A nanobody variant series against an Auchenorrhyncha protein-tyrosine-phosphatase

A lone arginine interrupts an otherwise hydrophobic stretch of strand in the target, a protein-tyrosine-phosphatase from Auchenorrhyncha. That strand, the neighbouring loops and one side of a helix form the site for a 126-residue nanobody. All structures and binding outcomes here are computed, and none has been checked by experiment.

Target sequence: MTVEVDSCPQQENDLGGDNNQKKTAVSDLFSISEVAPELLLCGAAAVNEDSLKAAGGVDCVISAAPELPPPPLPPQSLIMVLRIPVLDNLSEDILTHLHRVADCINEIKCKGGRTLVHCVAGVSRSASLCLAYLIKYHNMSLRRAFQHLRSRRRCVRPNSHFFYQLIQFEREVKGKASVEMRHNPAARAIIPDVYEEEYVKTLHYQNRNIGRH

Starting binder sequence: QVQLVESGGGLVQAGGSLRLSCAASGLTFRLVTMAWFRRAPGKEREFVAAINTLWGETYYADSVKGRFTISRDHAKNTVSLQMNSLRPEDTAVYYCAADRIFELRTTGRVEAYAYWGQGTRVTVSA

Co-folded model of the target and the binder:
């Protein structure tokens, strides 16, 4: 569900699956979210030397936005940069990056450092990478990791293909899955069950007898 | 300040082996990509091998796969290139390169590396 005033007829903003969400609020474009003391999450617009200093500094930037130039950090910067070649679409393979990125974040943490993960908007790709870290090194289920991440950054919403891959990652790491992919009539798509609440209002509208469904 | 110094070059007969080393000093904990390039007389620098220092993954030019091995020794703060089954075509000045950015798609490009050594000469005689 996109963020908007609930008094607005939410019908125009509540339809569709993965990325029929409302536009990211302008403040989210420039905000850096602290997922954990060692881990920051944001969109590309927030990644610059001054903003990183204001957030308390980082030792590593993981950039999952191959369609963008490298982050605008000075060449003499002490900040390490890792660029992950994954696009935000329903055919991309993020699963092959989940272990490596989670392990990198943990290695930086073990050296007393902090990592920032970003993509274009800080919603899908970078959120998926953060979820993998929380599952593997904070011992969270995918369900709990998603709830935690969303409590720190409300706009977090991996695309459904990435969520499917996160479920597989959880099985690899923890031996079981905490989220199921289910067909949702309002979304007319297979979505993770944690997204079903987004469609409750749409489903009620579809079920109302107003000239008929 | 990061400094890279190569060593181990020399003259060797075809079929022989040689080991190059690159000693890194300065802020080396910030180097996530280290690589070897080479320049034959009259040619541009070409990629030989790279290593990602965080994951230990290695990458090779097709012309050296199976013959050359790149490795990093954290205890000695060095990157090495073991060159086996050397051919006259391997004759070049070999350069160590490094950067704070890792990106697989650009690992083989000269422009991806901010730090360079002065080079060490390798001559492979027939």
């Amino acid at each position: 569900m996109t963020v908007e005033v609930d008094s607005c007829p939410q019908q125009e903003n509540d339809l569709g699956g993965d990325n029929n969400q409302k536009k990211t609020a302008v403040s989210d474009l420039f905000s850096i979210s602290e997922v954990a003391p060692e881990l920051l999450l944001c969109g590309a617009a927030a990644v610059n030397e001054d903003s990183l200093k204001a957030a308390g500094g980082v030792d590593c930037v993981i950039s999952a936005a191959p369609e963008l130039p490298p982050p605008p950090l000075p060449p003499q910067s002490l900040i390490m940069v890792l660029r992950i070649p994954v696009l935000d679409n329903l055919s991309e393979d993020i699963l092959t990056h989940l272990h490596r990125v989670a392990d990198c974040i943990n290695e930086i943490k073990c050296k007393g450092g902090r990592t920032l993960v970003h993509c274009v908007a800080g919603v899908s790709r970078s959120a998926s990478l953060c979820l993998a870290y929380l599952i593997k090194y904070h011992n969270m289920s995918l369900r709990r990791a998603f709830q935690h991440l969303r409590s720190r950054r409300r706009c977090v919403r991996p695309n459904s293909h990435f969520f499917y891959q996160l479920i597989q990652f959880e099985r690899e790491v923890k031996g079981k899955a905490s989220v199921e992919m289910r067909h949702n009539p309002a979304a007319r798509a297979i979505i993770p069950d944690v997204y079903e609440e987004e469609y409750v209002k749409t489903l009620h509208y579809q079920n109302r007898n107003i000239g008929r469904h | 300040q990061v400094q890279l110094v190569e060593s181990g070059g020399g003259l060797v007969q075809a079929g022989g082996s040689l080991r190059l080393s690159c000693a890194a000093s300065g802020l080396t904990f910030r180097l996530v990509t280290m690589a070897w390039f080479r320049r034959a007389p009259g040619k541009e620098r070409e990629f030989v091998a790279a290593i990602n220092t965080l994951w230990g993954e290695t990458y090779y030019a097709d012309s050296v796969k199976g013959r050359f091995t790149i490795s990093r020794d954290h205890a000695k703060n060095t990157v090495s290139l073991q060159m086996n089954s050397l051919r006259p075509e391997d004759t070049a000045v070999y350069y160590c390169a490094a950067d704070r950015i890792f990106e697989l798609r650009t690992t083989g490009r000269v422009e991806a590396y901010a730090y360079w050594g002065q080079g060490t000469r390798v001559t492979v005689s027939a």

Numbering is sequential along each chain and follows no antibody scheme. Both chains have an R100. Each variant is made from, and compared with, the best design so far, called the parent sequence.

Variant R30V/E103D has lower predicted affinity than the starting sequence. Beforehand, binder R30 in CDR1 forms a salt bridge with target D59, hydrogen-bonds to the L78 backbone and rests against L78 and M80, while binder E103 in CDR3 pairs with target R83. The variant cannot be placed reliably on the target, so its contacts offer no explanation and neither change can be singled out. The pair is dropped.

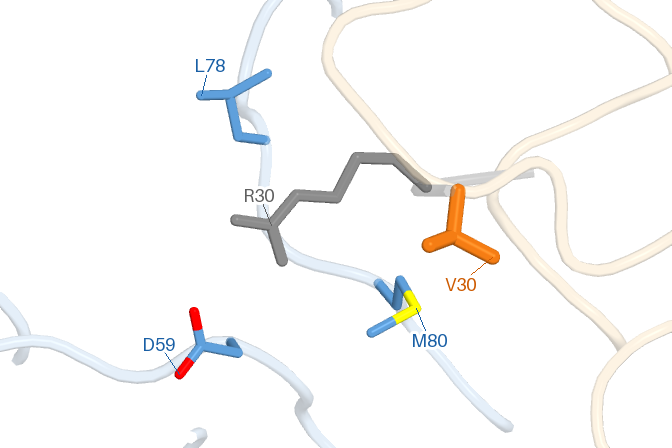
R30V is shown with the old side chain in gray, the new one in orange, and target D59, L78 and M80 in blue. Throughout, dashed lines are the polar contacts of just the one model drawn; the text counts only contacts that most of the models share.

For F102V, predicted binding goes down. The backbone of binder F102 in CDR3 hydrogen-bonds to the backbones of target V81 and R83, as neighbouring strands do in a sheet, and the residue lies against L82. With valine, no dependable binding arrangement emerges. Valine has the same backbone groups, so the larger ring probably helps hold this pairing in place. F102 stays.

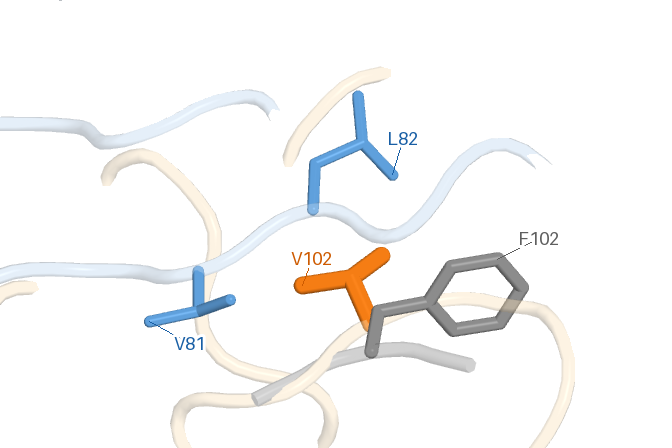
F102V is shown beside target V81 and L82.

Bearing W55Y/R100Y, the binder is predicted to bind less strongly. In the parent sequence, W55 in CDR2 leans on target R100 and hydrogen-bonds to its backbone. The binder's own R100, in CDR3, hydrogen-bonds to the backbone of target P75 and S77 and pairs its main chain with V81. Tyrosine cannot reproduce arginine's spread of hydrogen-bond donors, which may matter, but the variant's placement is uncertain and the two changes are not separated. Neither is kept.

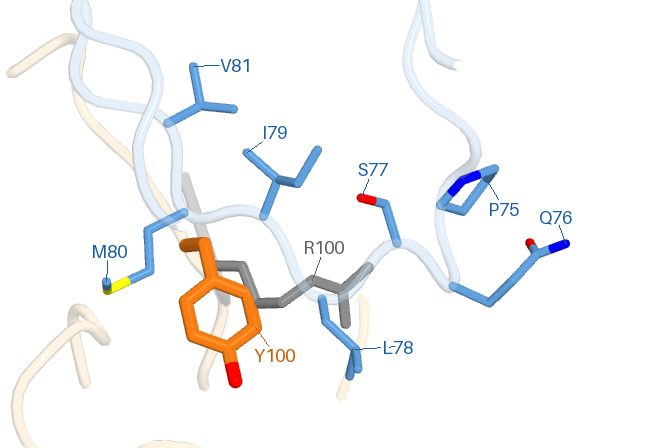
R100Y is overlaid on the earlier design's pose, alongside target P75 through V81.

If E57D is introduced, binding is expected to improve. Binder E57 in CDR2 both lies against the target's helical R100 and forms a salt bridge with it, whereas D57 keeps only the salt bridge. Aspartate is one methylene shorter, so it may hold the same charge pair with less flexibility to surrender on binding. E57D enters the parent sequence.

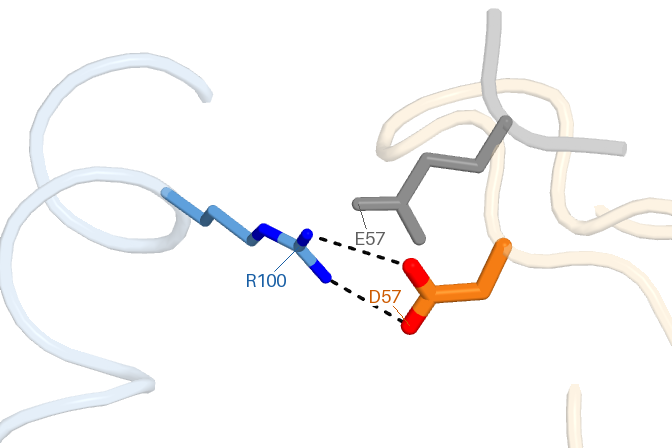
E57D is shown with target R100.

Variant E103D roughly matches the parent sequence in predicted affinity. Either acid at binder position 103 sits against target R83 and forms a salt bridge with it, suggesting that this arginine accommodates both lengths. Binder W55 also regains a hydrogen bond to the backbone of target R100, without evident benefit. The parent sequence is unchanged.

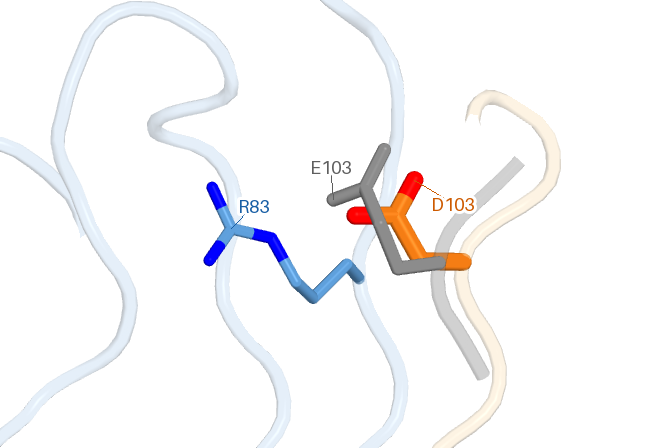
E103D is shown with target R83.

With V32L, predicted binding goes up. Binder V32 in CDR1 touches target M80, and leucine reaches both M80 and L82. These residues project from the same face of the strand, so the longer side chain plausibly covers more of a continuous hydrophobic patch. Elsewhere, binder L54 gains contact with target C104, and binder R100 loses a hydrogen bond that it makes to the target P74 backbone in the parent sequence. V32L is carried forward.

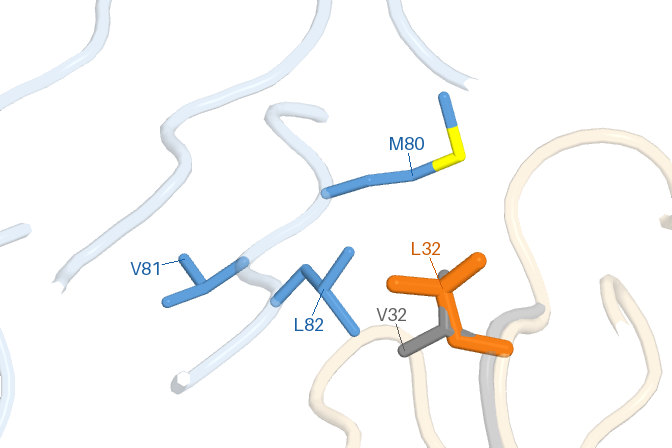
V32L is shown against target M80, V81 and L82.

Carrying E103D/L104E, the binder is predicted to bind far more strongly. D103 preserves the contact and salt bridge with target R83. Binder L104 has no consistent partner, whereas E104 settles against target P85, and binder R100 recovers its hydrogen bond to the P74 backbone. E103D alone is neutral in an earlier background, which points to L104E or to the combination. Extra negative charge near target R83 may help, although E104 forms no salt bridge in the model. Both changes join the parent sequence.

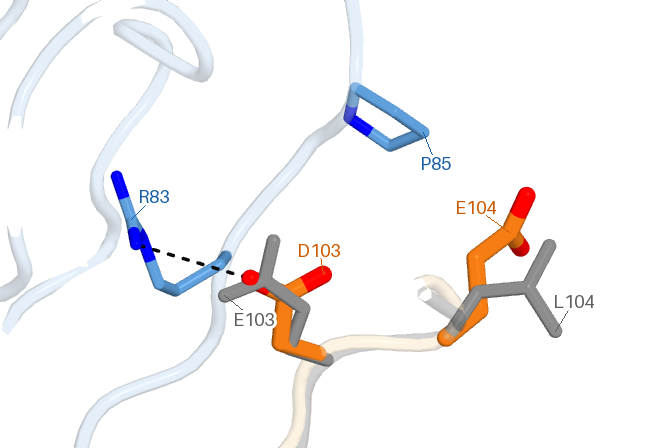
E103D/L104E is shown with target R83 and P85.

If D57Y is introduced, binding is expected to suffer. The salt bridge between binder D57 and target R100 gives way to a hydrogen bond and packing from tyrosine. The added surface contact apparently does not make up for the missing charge, and D57 is retained.

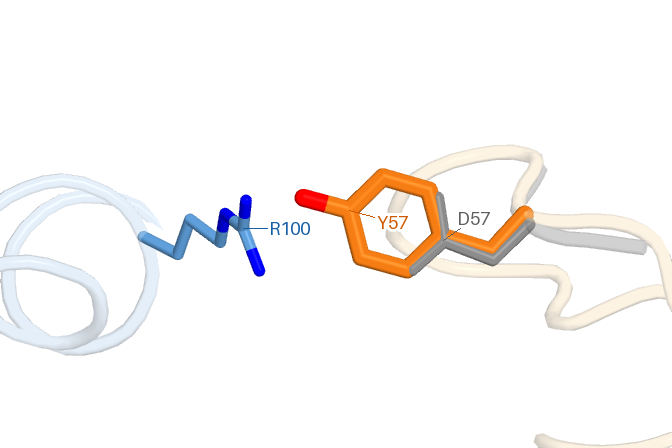
D57Y is shown beside target R100.

Variant D57Q has lower computed affinity than the parent sequence. Glutamine hydrogen-bonds to target R100 but, being neutral, cannot form aspartate's salt bridge. Taken with the glutamate and tyrosine results, this suggests that binder position 57 is best served by a side chain that is both short and acidic. The change is discarded.

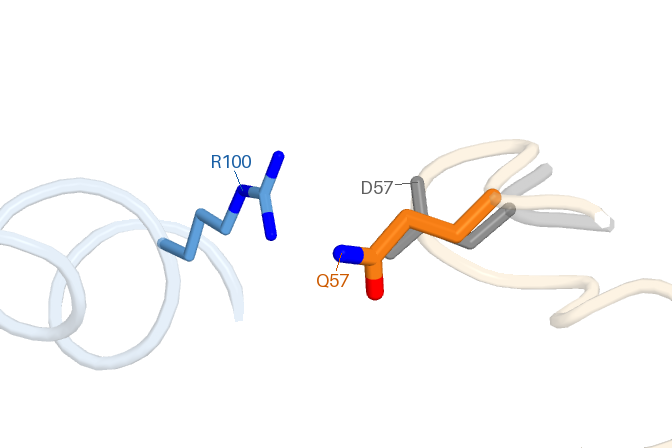
D57Q is shown beside target R100.

For N52L/R100I, predicted binding falls sharply. Neither residue at CDR2 position 52 has a steady target partner. Binder R100, however, hydrogen-bonds to the backbone of target P74, S77 and I79. Isoleucine keeps the main-chain pairing with V81 but trades those loop bonds for nonpolar contact with L78 and M80, and binder E104 leaves target P85. The lost hydrogen bonds are a likely cause, though N52L may contribute. Both changes are dropped.

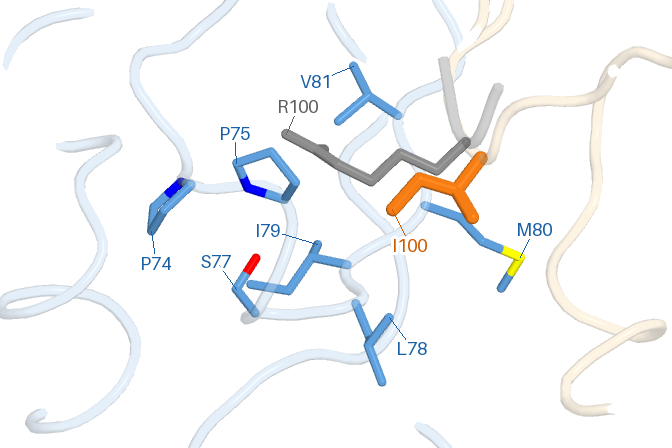
R100I is shown with target P74, S77, L78, I79, M80 and V81.

Bearing W55F, the binder holds the target less strongly in the prediction. Phenylalanine lies against target L82 and R100 just as tryptophan does, while binder E104 loses contact with target P85. The larger indole may fill the space between strand and helix better, but the local contacts do not explain the difference. W55 stays.

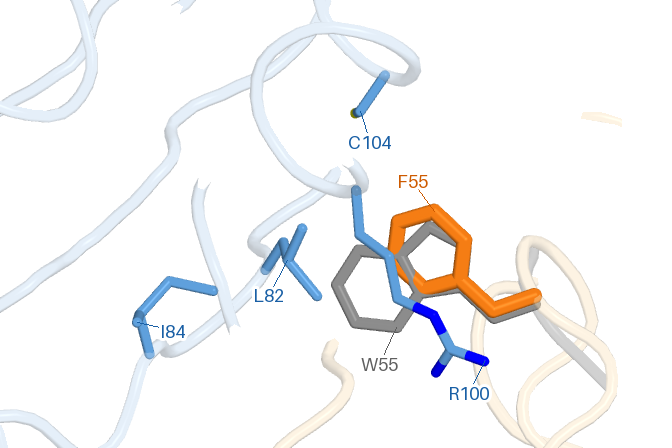
W55F is shown among target L82, I84, R100 and C104.

If R100F/R105D is introduced, the prediction is a large impairment of binding. Binder F100 touches target L78 and still pairs with the V81 backbone, but its ring cannot replace arginine's hydrogen bonds to the loop. Binder R105 rests on target P66 and hydrogen-bonds to its backbone, whereas D105 has no lasting contact. The contact of binder E104 with target P85 also disappears. Any relief from removing the like charge of R105 near target R83 seems outweighed, and the pair is not kept.

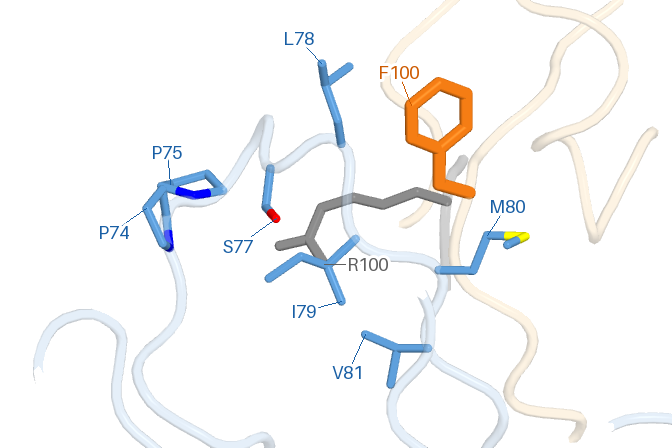
R100F is shown with target P74, S77, L78, I79 and V81.

Variant R100E has far lower predicted affinity than the parent sequence. It yields no trustworthy pose, and it isolates the importance of binder position 100. Arginine donates hydrogen bonds to backbone carbonyls of target P74, S77 and I79, whereas glutamate would face those oxygens with a negative charge and no side-chain donor. Loss of this grip on the loop would also fit the tyrosine, isoleucine and phenylalanine variants. Arginine is retained.

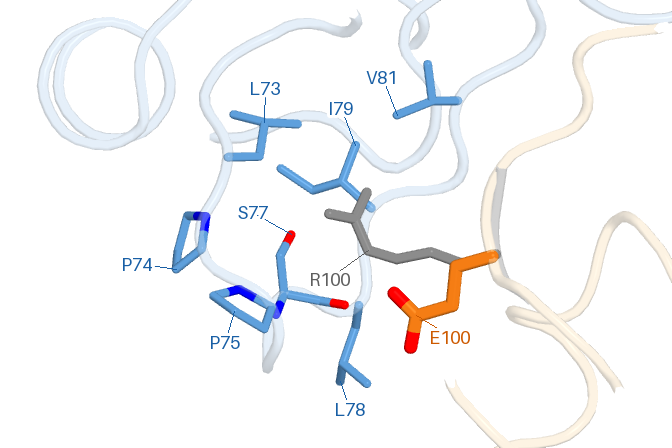
R100E is overlaid on the earlier design's pose, near target P74, P75, S77, I79 and V81.

With N52D, modelled binding goes down. Binder position 52 makes no persistent target contact before or after. Elsewhere, binder L54 gains contact with target L82 and binder L27 loses contact with target L78. A new charge near binder D57 could disturb CDR2, but the contacts leave the cause unresolved. N52 stays.

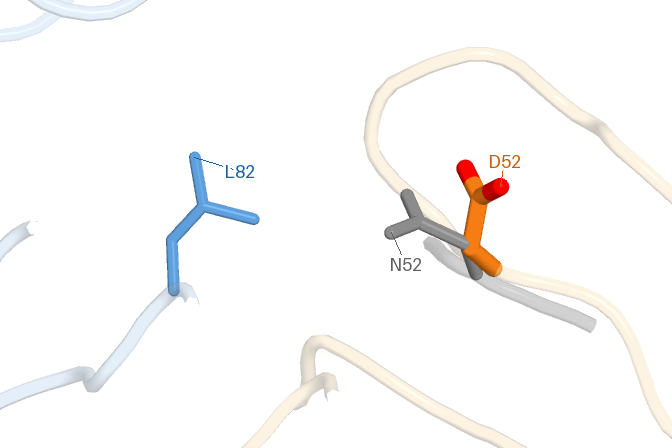
N52D is shown with target L82.

Carrying R30Y/F102S, the binder is predicted to bind much less strongly. In the parent sequence, R30 engages target D59, L78 and M80, and F102 pairs with the target strand while covering L82. The variant has no reliable placement. The result for F102V makes removal of the ring a reasonable suspect, although the share due to R30Y is unknown. Neither change is adopted.

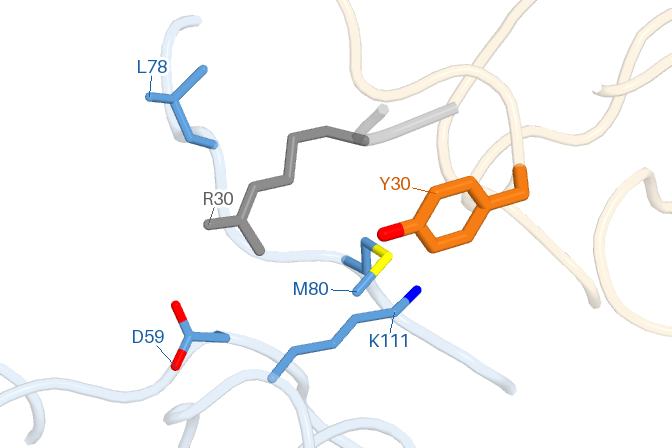
R30Y is overlaid on the earlier design's pose, with target D59, L78, M80 and K111.

If R30N is introduced, essentially no change in binding is expected. Binder N30 gives up the salt bridge and backbone hydrogen bond with target D59, bonds to the L78 backbone instead, and stays against L78 and M80. The D59 charge pair therefore appears dispensable, perhaps because water competes for it. The parent sequence keeps R30.

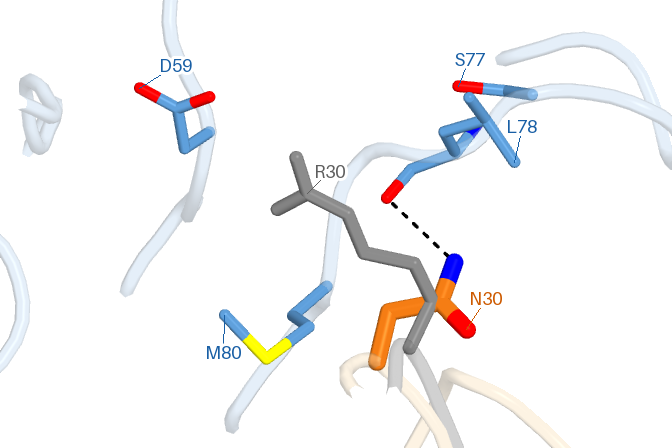
R30N is shown with target D59, S77, L78 and M80.

Variant R30I/L54I is about level with the parent sequence in predicted affinity. Binder I30 keeps only the packing against target L78 and M80, and I54 lacks the contact that L54 makes with target C104. Neither lost interaction seems essential, and the changes are not carried forward. This tolerance at position 30, together with the neutral E103D, leaves the decline of R30V/E103D in the starting background unexplained.

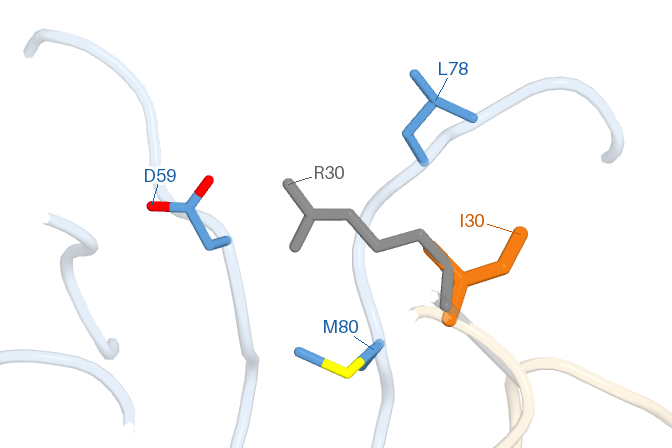
R30I is shown with target D59, L78 and M80.

For I101V, predicted binding stays about where it is. Binder I101 in CDR3 touches target V81 and R83, while the smaller valine reaches only V81, and binder R30 gains packing against target D59. A branched hydrophobic residue over V81 seems sufficient here. The parent sequence keeps I101.

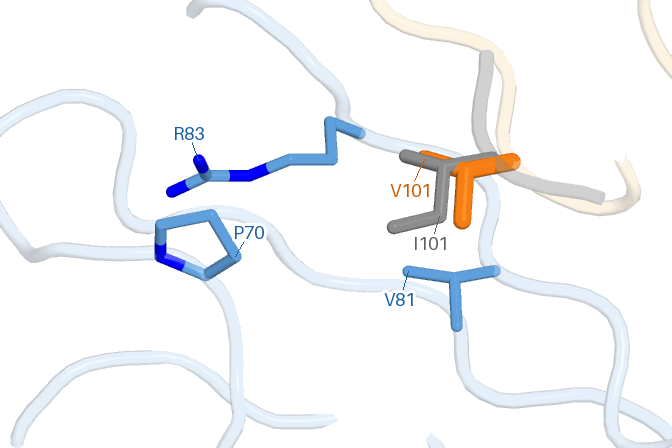
I101V is shown with target P70, V81 and R83.

The best design of the series carries V32L/E57D/E103D/L104E. Its interface is modelled with confidence, and its predicted binding is far better than that of the starting sequence.

Final binder sequence: QVQLVESGGGLVQAGGSLRLSCAASGLTFRLLTMAWFRRAPGKEREFVAAINTLWGDTYYADSVKGRFTISRDHAKNTVSLQMNSLRPEDTAVYYCAADRIFDERTTGRVEAYAYWGQGTRVTVSA

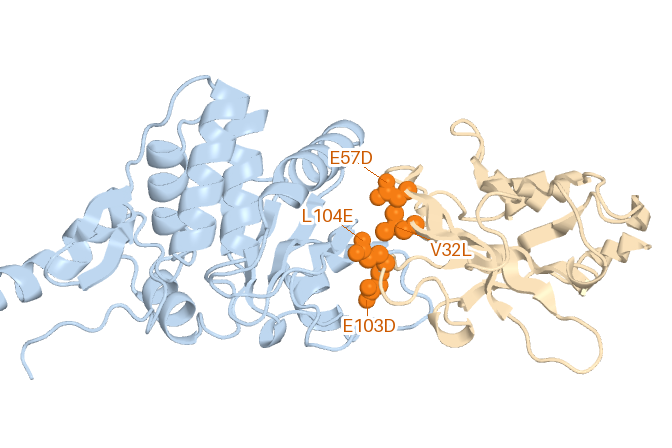
The whole final complex is shown with the target in pale blue, the binder in pale orange and the side chains of V32L/E57D/E103D/L104E as orange spheres.

The predictions favor a binder whose CDR3 pairs its backbone with target V81 and R83, with arginine at position 100 to bond to the carbonyls of the preceding target loop and phenylalanine at 102 to cover L82. Around this core, they favor leucine at binder position 32 over target M80 and L82, tryptophan at 55 between target L82 and R100, and a short acid at 57 facing target R100. Binder D103 and E104 together suit target R83 and P85.

There is more latitude at binder position 101, which accepts valine, and at 30, where asparagine or isoleucine (the latter tested with L54I) still covers target L78 and M80. The changes to avoid, by prediction, are replacing binder R100, shrinking the aromatic residues at 55 or 102, neutralizing 57, and placing aspartate at 52, even though that position has no steady contact with the target.